The target was an autophagy-related protein from Alveolata, possibly a single domain of it: MAATTSLKESIPFEKRAAEATRILAKYPDRIPVICEKAPTCTLPEIQKKKFLVPSSMLCWEFKGIVLNNIHKVQQTAGGAMSSQEVIYLLADNKATKTGAPLAEIYENHKSDDGFLYMTYTAENTLGAVSSRLPL

The starting binder was a nanobody, numbered here sequentially along its chain: QVQLVESGGGLVQAGGSLRLSCAASGFTSSIIYMAWYRQAPGKEREWVAAIFDGIGDRRYADSVKGRFTISRDNAKNTVYLQMNSLKPEDTAVYYCNVYTQEDSMLVDEYWGQGTQVTVSA

In silico complex, binder last:
């Protein structure tokens, strides 16, 4: 159980699925992604957790977008929190292949509600990434 | 109205240099990513270089590392590609690519019209 409730836990399945269905009907060439902080991570929570990205976007491009949002939160908070130049994106608790298109990750890891759920972490330990797919 | 205006292409001898510019105007959403792609005749469009808005992280395709430099002028909302030590295989149409995002989840993609770079032997 995470210290903070994830979107998947706080919003009923029917609402999540209805939203994804509506989005995909309007934007059939986009990937609906929900990206949240991993529970054990000390990085700040990003404010924009929902992303509707081009299906051709590569995982490293998306990782860069997420890192950019993290840095924006760090700047506005004025905190002493260390800036990480490297983060890891996980889908199904496995490191994502950075060279893969998000469409491939979506097809392999999408939730039954139609969203791709990802988490970000700064953990650079052997146990933090189950698939060991470093860049 | 959104515009991406590319310039700086042309004909250059092998070993020479060119500097491409892509000026972005009319965007109401935050530009979060700017990149250059290229397409040679008969080939698929390929990524060349990218720069992210935040700390200004830059990435390069292996084929251009050490020769090309991407940079951004935030005041002019313009991205540049400095191309040094040009080779005939760098001959292509070069395209500016931009992703934007605002407070909504939508990440939008925009392309410029392209600028021709020709490198003669």
């Amino acid at each position: 159980m995470a210290a903070t409730t994830s979107l998947k836990e706080s919003i009923p399945f029917e609402k999540r699925a209805a939203e994804a269905t509506r989005i995909l009907a309007k934007y059939p060439d986009r990937i609906p992604v929900i990206c949240e902080k991993a529970p054990t991570c000390t990085l700040p929570e990003i404010q924009k957790k929902k992303f509707l990205v081009p299906s051709s976007m590569l995982c490293w491009e998306f990782k860069g977008i997420v890192l950019n949002n993290i840095h924006k939160v760090q700047q506005t908070a004025g905190g002493a929190m260390s800036s990480q130049e490297v983060i890891y994106l996980l889908a199904d608790n496995k490191a994502t292949k950075t060279g893969a298109p998000l469409a491939e990750i979506y097809e392999n890891h999408k939730s039954d509600d139609g969203f791709l759920y990802m988490t970000y972490t700064a953990e650079n330990t052997l146990g933090a990434v189950s698939s060991r797919l470093p860049l | 109205q959104v515009q991406l205006v590319e310039s700086g292409g042309g004909l250059v001898q092998a070993g020479g240099s060119l500097r491409l510019s892509c000026a972005a105007s009319g965007f109401t959403s935050s530009i979060i990513y700017m990149a250059w792609y290229r397409q040679a005749p008969g080939k698929e469009r390929e990524w060349v270089a990218a720069i992210f808005d935040g700390i200004g992280d830059r990435r390069y395709a292996d084929s251009v590392k050490g020769r090309f430099t991407i940079s951004r002028d935030n005041a002019k909302n313009t991205v540049y590609l400095q191309m040094n030590s040009l080779k005939p295989e760098d001959t292509a149409v070069y395209y500016c690519n931009v992703y934007t995002q605002e407070d909504s989840m939508l990440v939008d993609e925009y392309w410029g019209q392209g600028t021709q770079v020709t490198v003669s032997a």

The site spanned a target strand, K50 to P54, and a neighbouring helix carrying W60, E61, I65 and N68. The binder's CDR3 paired with the strand, while CDR1, CDR2 and nearby framework residues met the helix. All structures and binding effects described here were computed rather than measured.

The first step introduced D53V+G54V into CDR2, and predicted binding improved over the starting design. Binder G54 had offered only a backbone hydrogen bond to target N68, whereas valine packed against N68 and H71. Position 53 went from grazing the target to making no steady contact, and binder Q101 gained a hydrogen bond to target N69. Added packing on the helix may have helped, and the variant became the current lead.

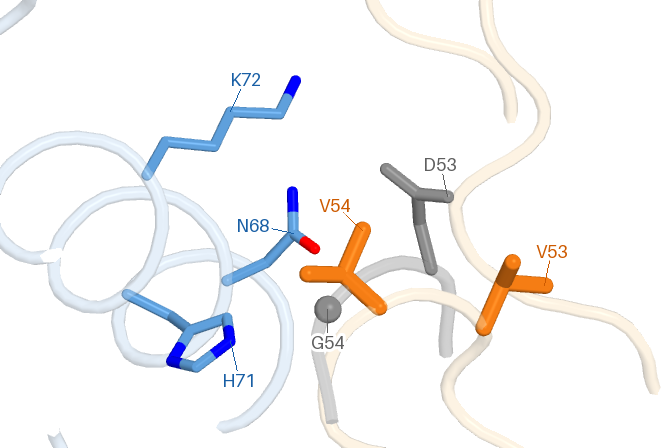
D53V+G54V beside target N68, H71 and K72, with old side chains gray, new ones orange and target residues blue. Dashes in these pictures mark polar contacts in a single prediction; the description keeps to bonds found in a majority of the models.

In silico, the Y99F+M105L variant's affinity declined relative to the current lead. Without its hydroxyl, binder residue 99 lost a hydrogen bond to target E61, though it still touched M57 and now met I65. Leucine at 105 kept the backbone pairing with target L52 but no longer reached I23. Either loss could have mattered, and both mutations were dropped.

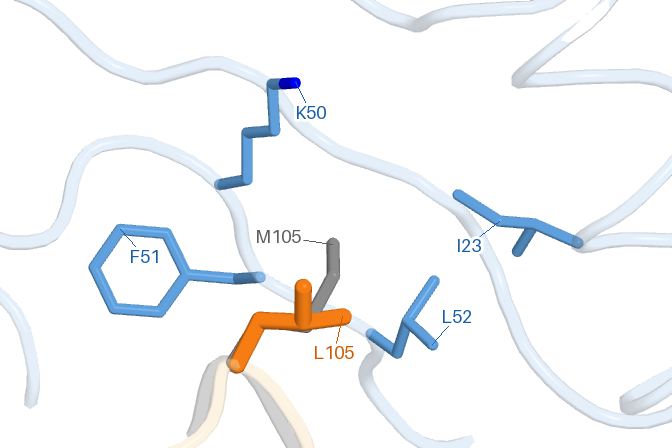
M105L with target I23, K50, F51 and L52.

When F52N+Q101H was put into the binder, predicted affinity held. Asparagine gave up the phenylalanine's packing on target W60 and E61 and only brushed G64. Histidine at 101 traded the hydrogen bond to target N69 for packing on F51 and I65. New CDR3 contacts may have offset the losses, and the current lead was kept.

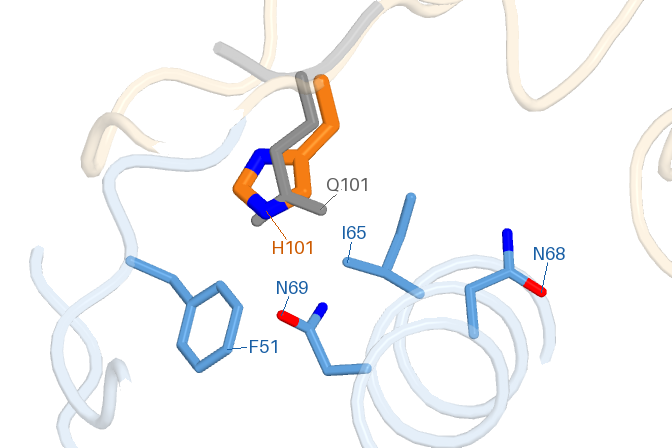
Q101H with target F51, I65, N68 and N69.

For the binder carrying Y33K+F52S, modelled association was less favorable than for the current lead. Lysine at 33 formed a salt bridge with target E61 but lost the tyrosine's packing on W60, and serine at 52 made no steady contact. The charge pair apparently could not make up for removing both aromatic rings from the helix, and the pair was discarded.

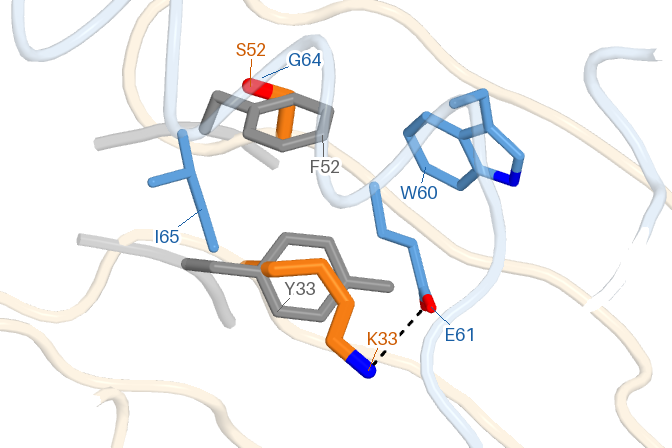
Y33K+F52S with target W60, E61, G64 and I65.

F52R+R59N, placed in the current lead, shifted predicted binding unfavorably and was not kept. Binder F52 and R59 had both rested against target W60. The variant could not be positioned reliably on the target, so there were no new contacts to explain the decline.

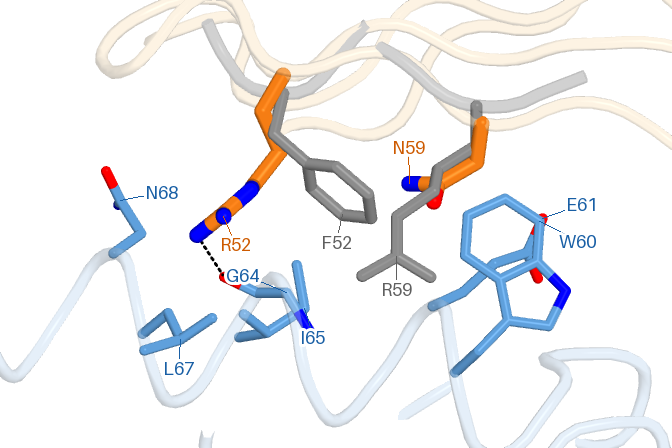
F52R+R59N with target W60, E61, G64, I65, L67 and N68.

The next step, M105G+V107I, improved predicted binding. Glycine surrendered the methionine's packing on target I23 and K50 to L52, yet kept the backbone pairing with L52. Isoleucine at 107 retained the valine's contacts and also reached target L52 and I65. Its extra carbon plausibly filled the space between strand and helix better, while keeping the β-branching that suits a strand. Both mutations entered the current lead.

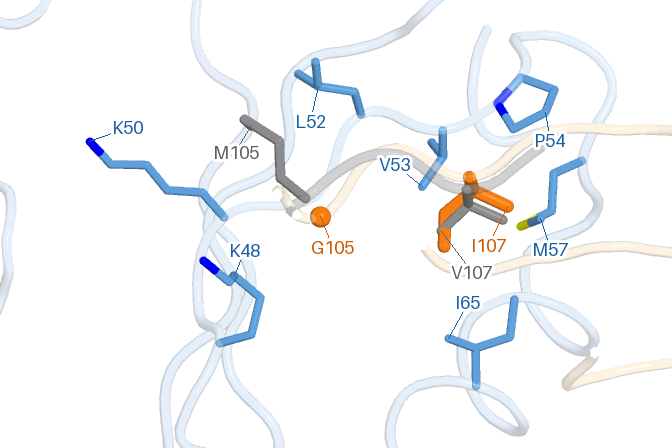
M105G+V107I with target K48, K50, L52, V53, P54, M57 and I65.

In silico, the Y33I+Y99K variant's affinity rose above that of the current lead. Isoleucine at 33 still packed on target E61, though it lost the tyrosine's hydrogen bond to E61 and its contact with W60. Lysine at 99 kept the packing on target M57 and added a salt bridge to E61. Its long chain and charged tip seemed suited to a nonpolar surface beside an acid, and both mutations were carried forward.

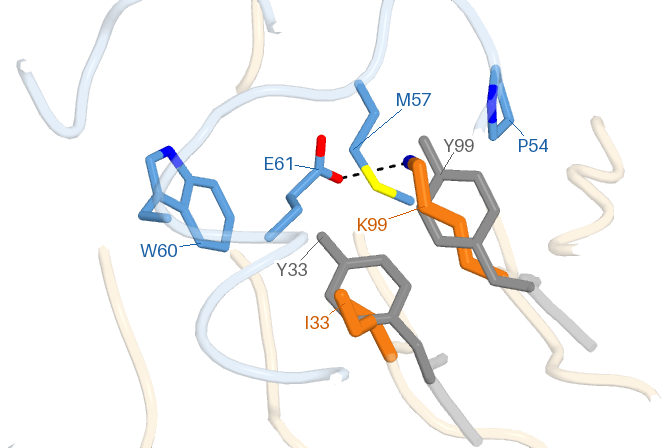
Y33I+Y99K with target P54, M57, W60 and E61.

With F52R+L106V in the binder, predicted affinity stayed level, and the current lead stood. Arginine at 52 packed on target W60 and G64, as phenylalanine had, and hydrogen-bonded to the W60 backbone. The shorter valine at 106 kept target L52 but lost Y27 and R30. Since R52 was tolerated here, R59N may have caused the earlier decline, although the surrounding sequence had also changed.

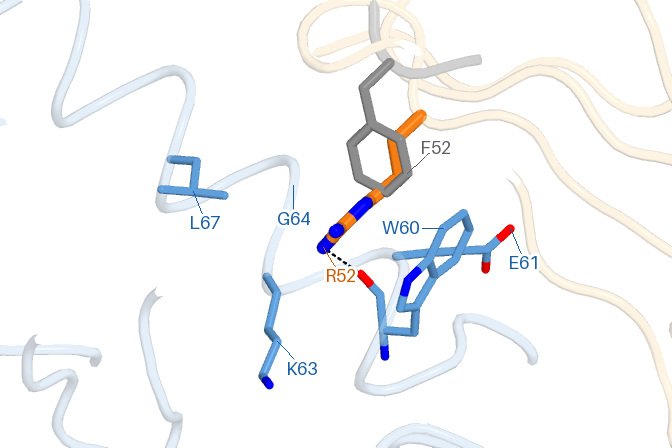
F52R with target W60, E61, K63, G64 and L67.

For the binder carrying I33L+L106E, computed association was weaker than for the current lead. Leucine at 33 packed on target E61 much as isoleucine had. Glutamate at 106 gained a salt bridge to target R30 but gave up the packing on Y27, R30 and L52. A charge was probably a poor substitute for nonpolar contact here, and neither mutation was retained.

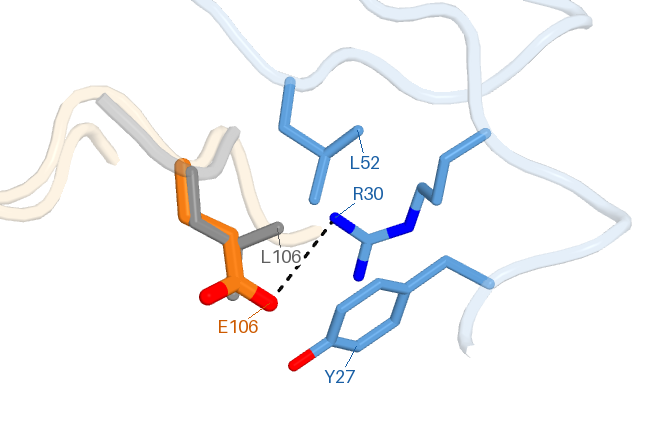
L106E with target Y27, R30 and L52.

I32Y+K99Y left predicted binding where it was. Tyrosine at 32 kept the packing on target I65 and N68, reached K72, and formed hydrogen bonds to N68 and K72. Restoring tyrosine at 99 replaced the salt bridge to target E61 with a neutral hydrogen bond. A gain at one position may have cancelled a loss at the other, and the current lead was unchanged.

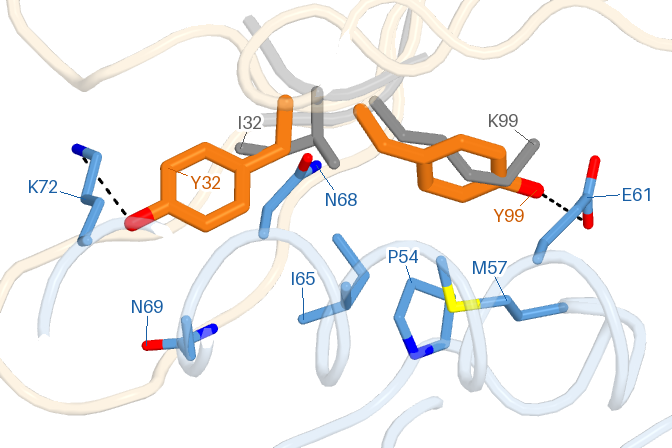
I32Y+K99Y with target P54, M57, E61, I65, N68, N69 and K72.

The step to I32V+G105K weakened predicted binding greatly and was rejected. Valine at 32 kept target I65 but lost N68. Lysine at 105 preserved the backbone pairing without adding side-chain contacts, and binder S104 lost its hydrogen bond to target K48. Repulsion from target K48 and K50 was a possible cause, since the lost contacts alone seemed modest for so large a decline.

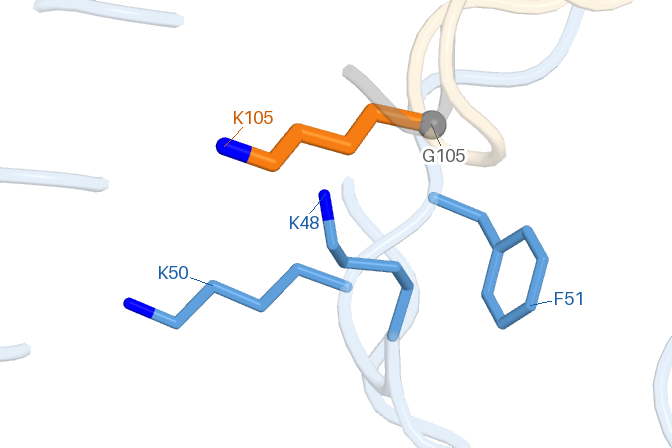
G105K with target K48, K50 and F51.

In silico, the G105W+D108G variant's affinity was on par with the current lead, which was retained. Tryptophan at 105 kept the backbone pairing and packed broadly on target I23, P32, K50, F51, L52 and F115. Glycine at 108 forfeited the salt bridge to target R30. Position 105 therefore had room for a large ring, though any benefit may have been masked by the lost charge pair.

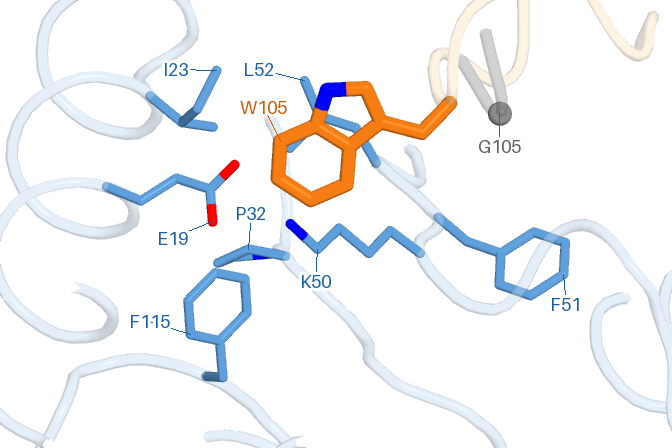
G105W with target E19, I23, P32, K50, F51, L52 and F115.

When I32K+I107F was put into the binder, predicted affinity fell sharply. Lysine at 32 touched target I65 but no longer N68. Phenylalanine at 107 kept the isoleucine's contacts and added target M57, yet the binder's hydrogen bonds to target N69 and K48 disappeared. The ring may have displaced CDR3, or the lysine may have been repelled by target K72. Both mutations were abandoned.

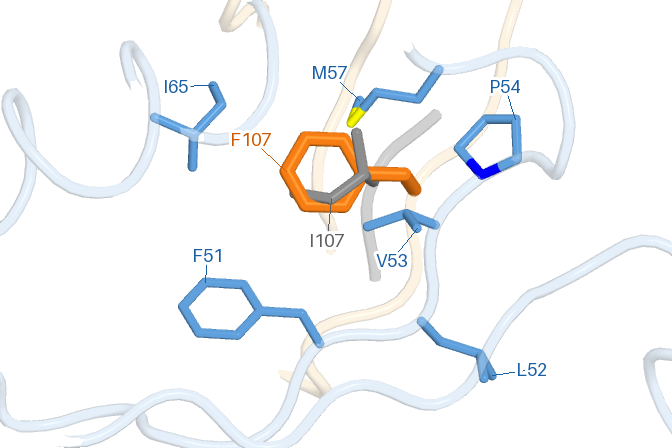
I107F with target F51, L52, V53, P54, M57 and I65.

For the binder carrying D57R+T100S, modelled association was favored over the current lead. Binder D57 had made no steady contact, but arginine reached a target loop, hydrogen-bonding to the backbone of S83 and E85 and packing on Q84. Neither threonine nor serine at 100 engaged the target steadily. The arginine's length and hydrogen-bond donors were thus the likelier explanation, although it was not tested alone. This variant became the current lead.

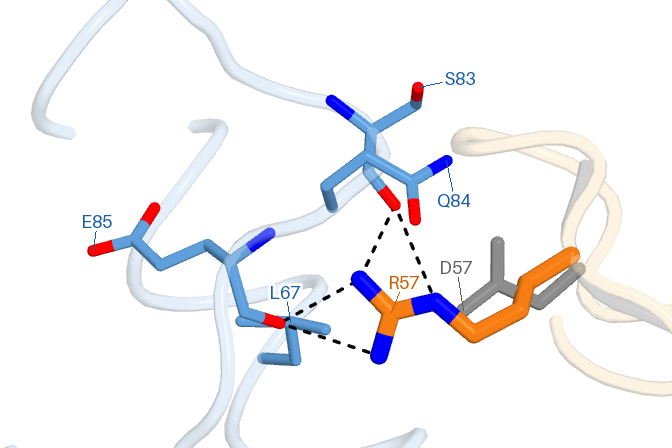
D57R with target L67, S83, Q84 and E85.

S30E+I32T, placed in the current lead, left predicted binding about the same and was not adopted. Binder S30 had made no steady contact, whereas glutamate formed a hydrogen bond to target N68 and a salt bridge to K72. Threonine at 32 kept target I65 but lost N68, and the salt bridge from binder D108 to target R30 also disappeared. These changes apparently balanced.

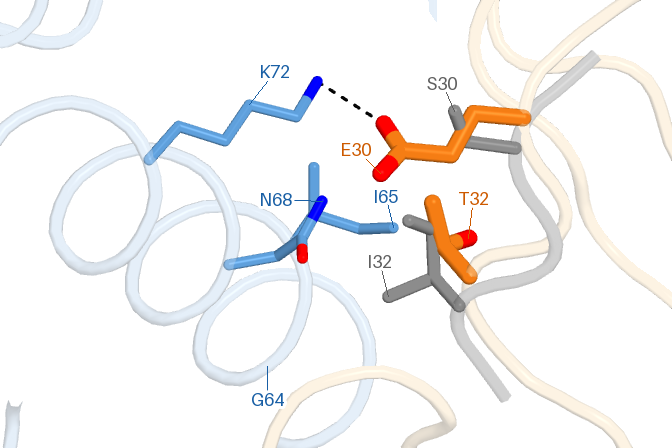
S30E+I32T with target G64, I65, N68 and K72.

The best design overall carried Y33I+D53V+G54V+D57R+Y99K+T100S+M105G+V107I. It had a confidently modelled interface and was predicted to bind far better than the start: QVQLVESGGGLVQAGGSLRLSCAASGFTSSIIIMAWYRQAPGKEREWVAAIFVVIGRRRYADSVKGRFTISRDNAKNTVYLQMNSLKPEDTAVYYCNVKSQEDSGLIDEYWGQGTQVTVSA

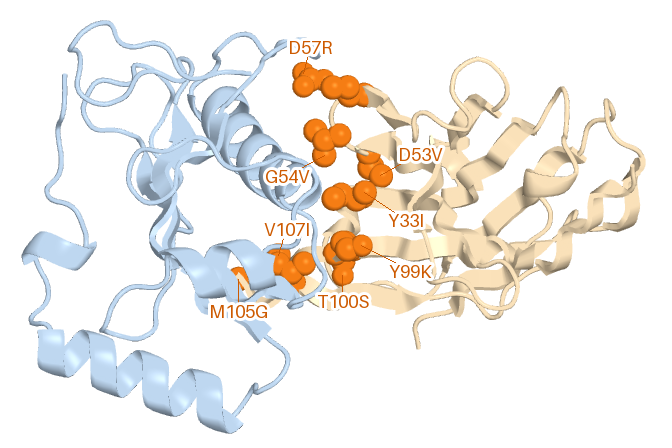
The final complex, with the target pale blue, the binder pale orange and side chains that differ from the start as orange spheres.

Against this target, the predictions favored a CDR3 paired with the L52 backbone through binder positions 105 and 107. Isoleucine suited 107, between strand and helix, and leucine suited 106, against target Y27, R30 and L52, with binder D108 alongside to pair with target R30. Position 105 accepted either glycine or tryptophan.

On the helix, the predictions favored lysine at binder 99 facing target E61, valine at 54 against N68, and isoleucine or tyrosine at 32 spanning I65 and N68. They also favored keeping target W60 covered by binder W47, R59 and a large side chain at 52, while arginine at 57 extended the interface to the target's S83 to E85 loop.

The choices to avoid were those in the variants predicted to be weakest, lysine at binder 105 or 32 and phenylalanine at 107, along with trading nonpolar packing for a salt bridge at 33 or 106. Because mutations were always made in pairs, these preferences remained inferences about individual positions.